Q: The target is a HAD-like domain-containing protein from Brockvirinae.

Target sequence: MKDLSKCKYIAIDFDDTIVRSEFPNIVGLQPHAKEVINSLYKSGKQILIWTCREGEELEQAKSFLAECGINYHYINENHPDLMKAYGNNSRKLGADVYIDDKGHTTEYVNWREILKQFLGGKAHE

Starting binder: GITEDDVMFGQHIAEIKYFRPYKKQYAKEVKGLDPKSPEYKAKYKEFKKAKRAFRKKVKPEVIAALKALQQ

In silico complex, binder last:
Amino acid sequence: MKDLSKCKYIAIDFDDTIVRSEFPNIVGLQPHAKEVINSLYKSGKQILIWTCREGEELEQAKSFLAECGINYHYINENHPDLMKAYGNNSRKLGADVYIDDKGHTTEYVNWREILKQFLGGKAHE
Amino acid sequence: GITEDDVMFGQHIAEIKYFRPYKKQYAKEVKGLDPKSPEYKAKYKEFKKAKRAFRKKVKPEVIAALKALQQ
Repeated sequence: MKDLSKCKYIAIDFDDTIVRSEFPNIVGLQPHAKEVINSLYKSGKQILIWTCREGEELEQAKSFLAECGINYHYINENHPDLMKAYGNNSRKLGADVYIDDKGHTTEYVNWREILKQFLGGKAHE
Repeated sequence: GITEDDVMFGQHIAEIKYFRPYKKQYAKEVKGLDPKSPEYKAKYKEFKKAKRAFRKKVKPEVIAALKALQQ
């Protein structure tokens, strides 16, 4: 079992993870997403937003994140080097964990439970 | 070992690479539609189904590719 408290680099999907979306439409933030992401950011974690959005849709996502005040270090678009890494476990983005809604389940990611997993590891140390 | 995170990340990369043409066509079809309209919602529902089906279909290939890279 991965000890999330020791993860330094956190990759997070955008659609249906940070926001509720009806792609490409952004409906709104997932409950507590801003609170938790910013808490992880403030705690020293590296926040990498990893999204399938490109072009205009990616710029829309960037604008939304800025407007909402969500802090992150990098937002990755389809970089050619990352496309070559298909099936590669090296995680050149430096991510220790990838947070995603699994693409087809409920629209609500339990962000506070995710935060507890990061803090619970700290409590075990 | 190969983790669930590794598999999900691989599926994400596969989606960028091979599902992209469908996504671009879908984006054109909904451009200009009211997001609250029944037409937009119907098209989005089909888009979600196609995305889910694609990720399910590609999963064994992602796992095989990950195993090959461990060598």

A: Every structure and every effect on binding described here comes from computation, not experiment.

Q: The first step is I13R+K17T, in the binder's first helix. I13 rests against target Y86, while K17 has no steady partner. Is this variant predicted to be the better binder?

A: No, predicted worse, so the starting design remains the reference. The variant cannot be placed reliably on the target, so contacts cannot show which change is responsible.

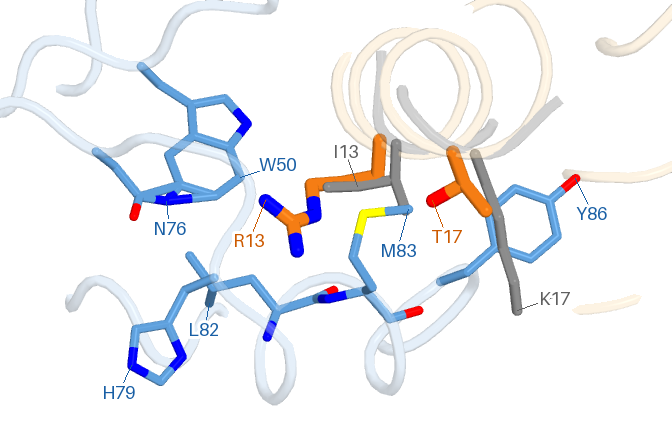
I13R+K17T laid onto the earlier design's pose near target W50 and Y86, with old side chains gray, new ones orange and target residues blue. Here and below, any dashes link polar atoms that lie close in one sampled model; the text goes by what most predictions agree on, which may be fewer bonds.

Q: Binder K23 touches target F23 and hydrogen-bonds to the backbone of C52. Is K23A a poorer binder than the reference?

A: No, it is predicted to be a better binder and becomes the reference. Alanine still touches F23. Binder F9 gains target A11, A95 and Y98, while binder H12 loses T51 and C52. A small, uncharged side chain may let the helix settle more favorably.

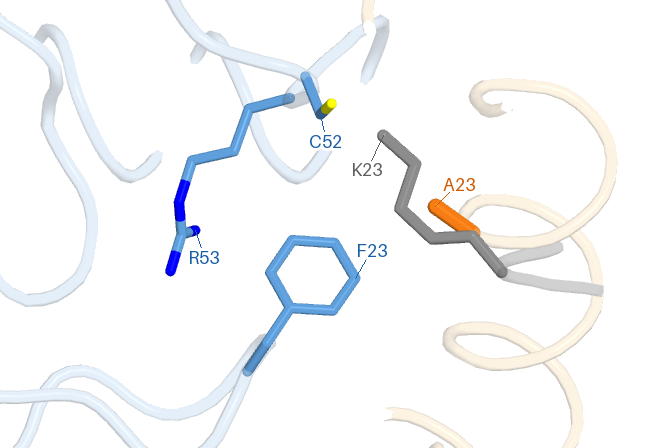
K23A beside target F23, C52 and R53.

Q: Binder D5 only grazes target V97, and binder F9 lies among target A11, W50, L82, L93, A95 and Y98. Does D5N+F9M make the association less stable?

A: No, the modelled association becomes more stable, and both changes carry forward. N5 meets target V97 and Y98 and hydrogen-bonds to the Y98 backbone. M9 occupies much the same hydrophobic patch, adding V97 but losing A11 and L82. Either the amide's bond or methionine's flexibility could help.

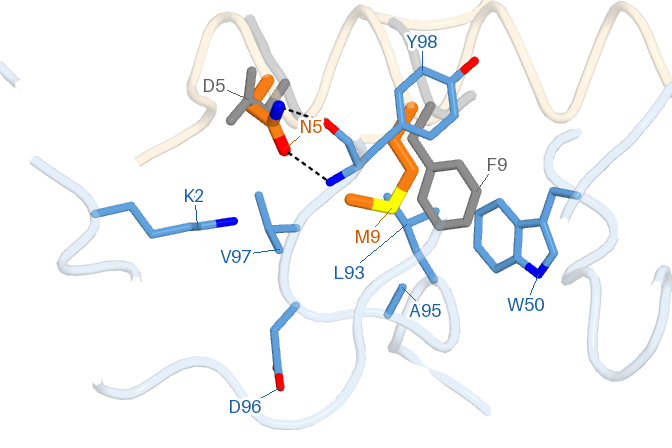
D5N+F9M near target W50, L93, V97 and Y98.

Q: M9 sits in that patch, while binder R20 touches target E54 and hydrogen-bonds to the backbone of T51 and C52. Is M9L+R20L worth synthesizing for tighter binding?

A: No, it is predicted to bind far worse. No dependable bound arrangement emerges. Leucine cannot replace arginine's hydrogen bonds, though its branched shape at position 9 may also matter.

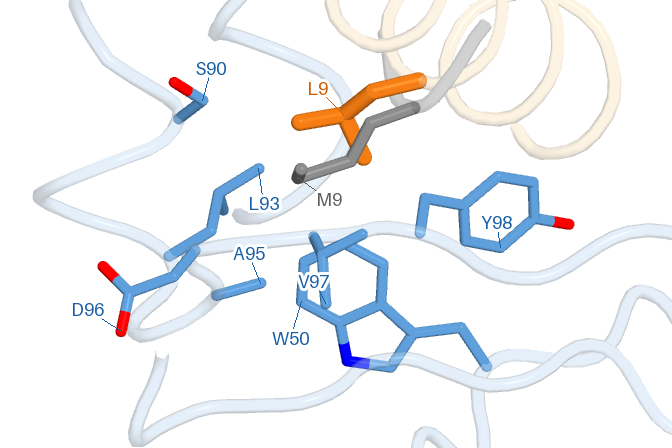
M9L among target W50, L93, A95 and Y98.

Q: Binder H12 touches target D13, W50 and Y98, hydrogen-bonding to Y98 and the W50 backbone. Is H12Q predicted to be the better binder?

A: No, predicted comparable, so the reference keeps histidine. Glutamine preserves those bonds and adds one to D13, perhaps only repaying the cost of taking polar groups out of water.

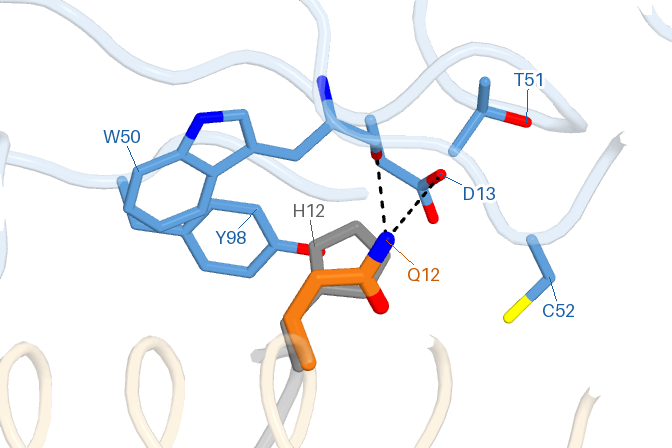
H12Q beside target D13, W50 and Y98.

Q: In the binder's second helix, K41 forms a salt bridge with target E22. Binder Y44 lies against target E22 and F23 and bonds to the S21 backbone. Is K41M+Y44Q a poorer binder than the reference?

A: Yes, it is predicted to be poorer, and is dropped. M41 has no steady contact, while Q44 touches E22 and bonds to the F23 backbone. Losing the salt bridge, the aromatic packing or both probably outweighs contacts gained elsewhere.

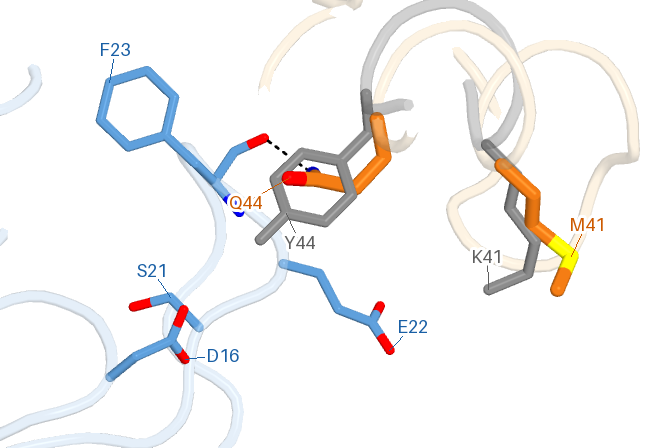
K41M+Y44Q near target S21, E22 and F23.

Q: Binder M9 fills the patch around target W50, and binder L69, late in the second helix, touches target A85. Does M9F+L69A make the association less stable?

A: No, computed stability is about the same, and the reference stands. F9 reaches target A11 in place of V97, and A69 loses touch. The patch seems to accept either side chain, hinting that D5N drove the earlier gain, although L69A clouds the comparison.

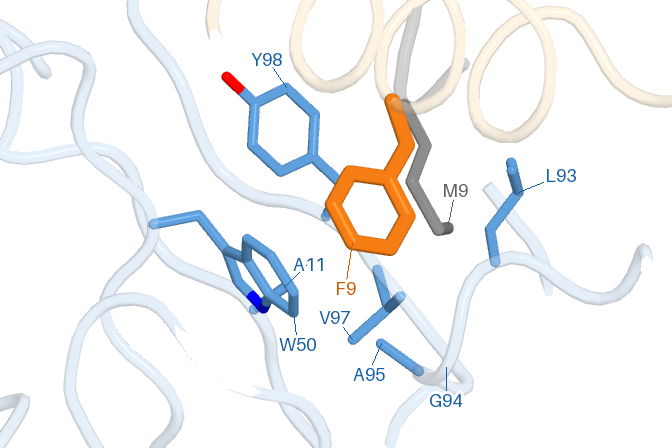
M9F among target A11, W50, L93 and Y98.

Q: Binder I16, in the first helix, contacts target W50, T51 and C52. Is I16M worth synthesizing for tighter binding?

A: Yes, the prediction favors it, and it becomes the reference. M16 keeps W50 and T51, while binder R20 now lies against C52. An unbranched side chain may leave the arginine more room.

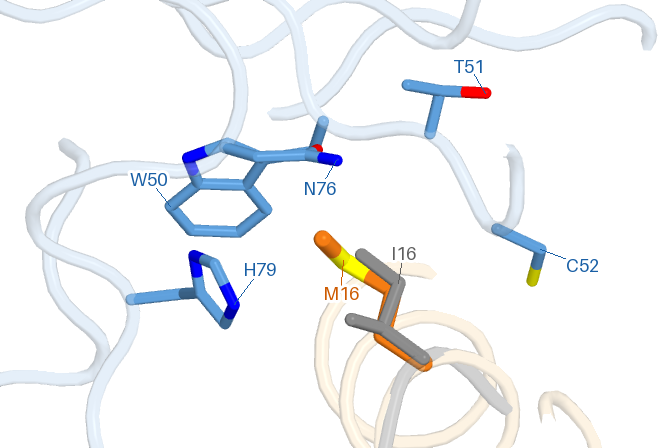
I16M beside target W50, T51 and C52.

Q: Binder V30 touches target P24, while A65 in the binder's second helix has no steady contact. Is V30K+A65S predicted to be the better binder?

A: No, predicted far worse. Neither new residue holds the target, although binder A27 picks up P24. Trading a hydrophobic contact for a charge may be costly, and serine may weaken its helix, but the contacts hardly explain so large a drop.

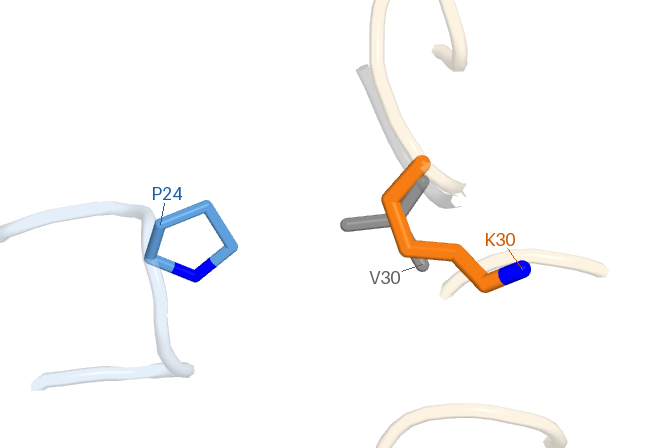
V30K beside target P24.

Q: Binder A27 sits against target E57. Is A27E a poorer binder than the reference?

A: Yes, poorer by prediction. E27 reaches target F23 but puts its negative charge close to E57. Repulsion probably unsettles this stretch: binder A23 loses F23 and binder V30 loses P24, even as R20 gains a salt bridge to target E54.

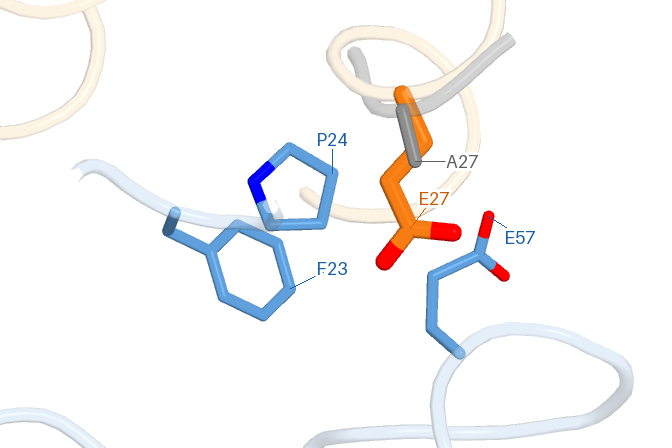
A27E near target F23, P24 and E57.

Q: Binder Y18 has no steady target contact, and A27 still rests on target E57. Does Y18E+A27G make the association less stable?

A: Yes, the predicted association is far less stable. The variant's placement is too uncertain to read contacts. Glycine may loosen the helix, or Y18 may support the binder's own fold.

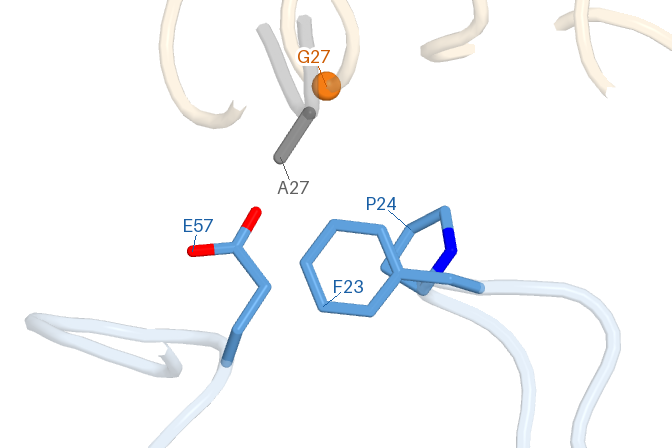
A27G near target F23, P24 and E57.

Q: A27E+E61D again replaces the alanine beside target E57, along with a second-helix glutamate that has no steady partner. Is it worth synthesizing for tighter binding?

A: No, it is expected to bind worse, leaving the reference unchanged. D61 makes no lasting contact, and E27 again crowds E57. The resemblance to A27E alone points to the same repulsion.

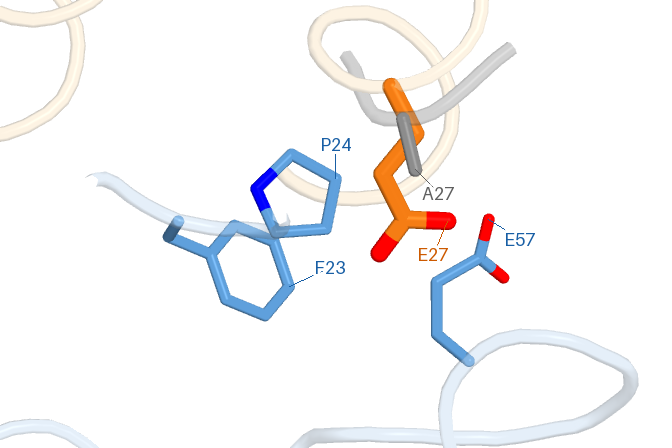
A27E, from the paired change, beside target F23 and E57.

Q: Binder H12 bonds to target W50 and Y98, while binder E15 just brushes target C52. Is H12Q+E15R predicted to be the better binder?

A: Yes, predicted better, and both changes join the reference. Q12 again adds a hydrogen bond to target D13, and R15 forms a salt bridge with target D100. Since H12Q alone was neutral earlier, the charge reversal near these acidic residues probably supplies the gain, perhaps with glutamine's help.

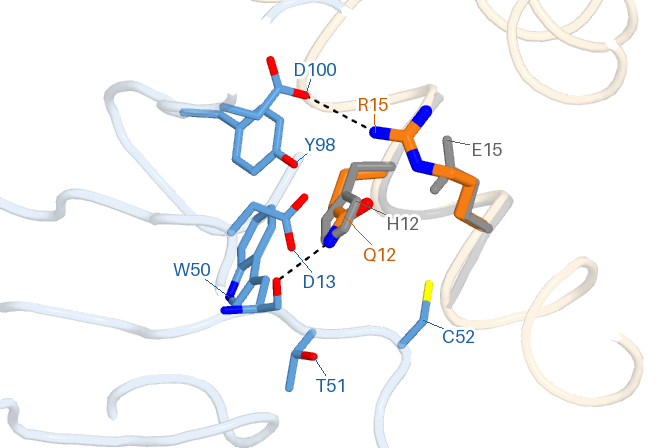
H12Q+E15R near target D13, W50, Y98 and D100.

Q: Binder A23 lies against target F23. Is A23E a poorer binder than the reference?

A: Yes, it is predicted to be far poorer. No trustworthy complex emerges. With alanine also outdoing lysine, this spot seems ill suited to long, charged side chains.

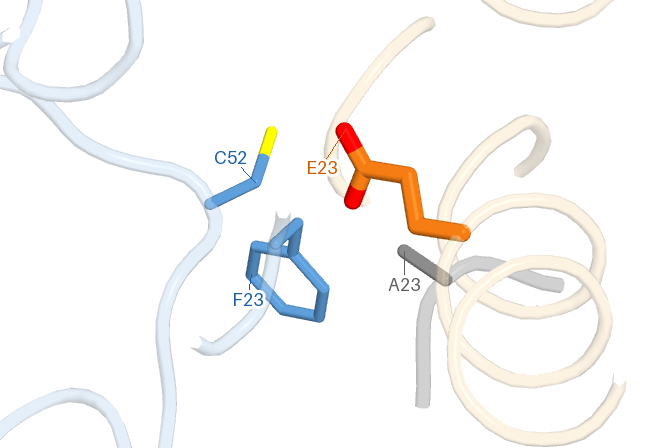
A23E beside target F23 and C52.

Q: Binder R20 bonds to the backbone of target T51 and C52 and touches C52 and E54. Does R20W make the association less stable?

A: Yes, far less stable in the model. Tryptophan still touches C52 and E54 but loses the hydrogen bonds. The binder shifts, breaking the bond from its N5 to target Y98 and the salt bridge from its D6 to target K2. Arginine therefore looks like an anchor for the helix.

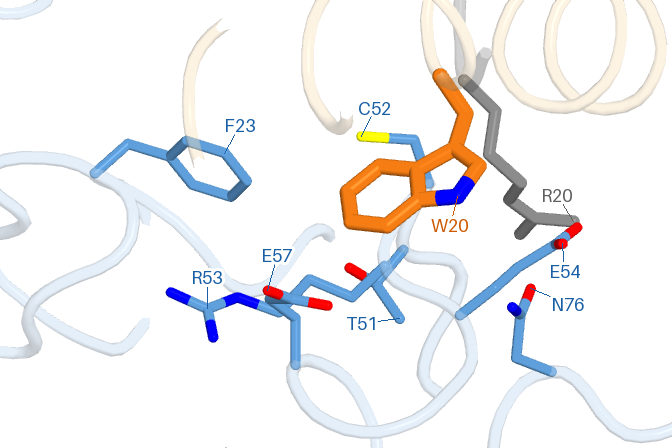
R20W near target T51, C52 and E54.

Q: Binder I13 now rests on target W50. Is I13E worth synthesizing for tighter binding?

A: Probably not; predicted binding looks unchanged, so isoleucine stays. E13 touches target K92 and L93 instead, which may offset the lost packing.

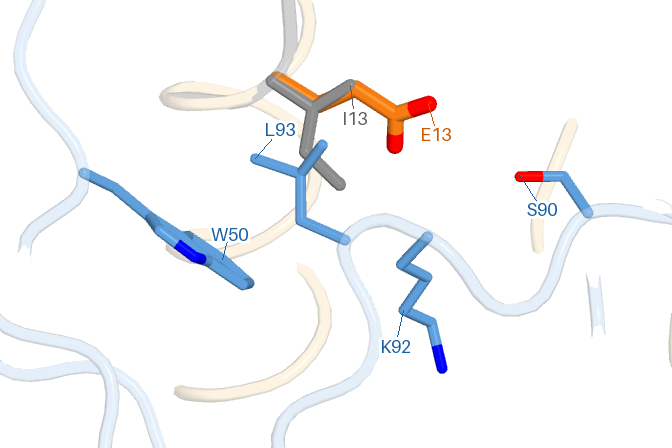
I13E near target W50, K92 and L93.

Q: Which design comes out best overall?

A: The one carrying D5N+F9M+H12Q+E15R+I16M+K23A. It is predicted to bind far better than the start, with a confidently modelled interface.

Its sequence: GITENDVMMGQQIARMKYFRPYAKQYAKEVKGLDPKSPEYKAKYKEFKKAKRAFRKKVKPEVIAALKALQQ

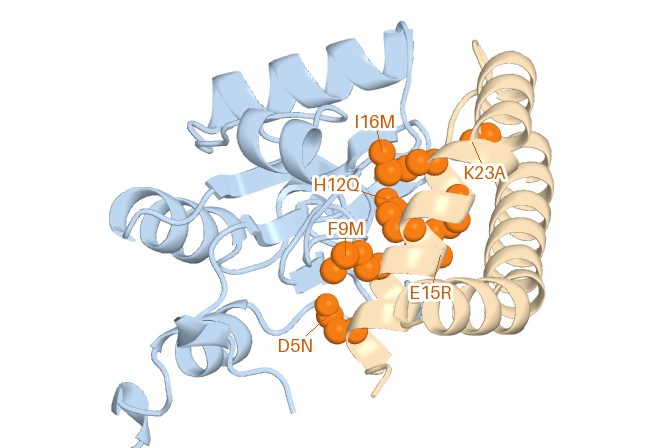
The final complex, with the target pale blue, the binder pale orange and side chains that differ from the start as orange spheres.

Q: What does this target want from a binder?

A: The predictions favor a first helix with methionine or phenylalanine at 9, against target W50, L93 and Y98, and methionine at 16, beside W50. Around these they favor polar partners: asparagine at 5 for the target's Y98 backbone, glutamine or histidine at 12, arginine at 15 for target D100, and arginine at 20 for the backbone of target T51 and C52.

Near target E22, F23 and P24, they favor alanine at binder positions 23 and 27. Paired changes also suggest keeping binder V30, K41 and Y44. They disfavor long, charged side chains at 23, a negative charge facing target E57, and hydrophobic replacements for binder R20.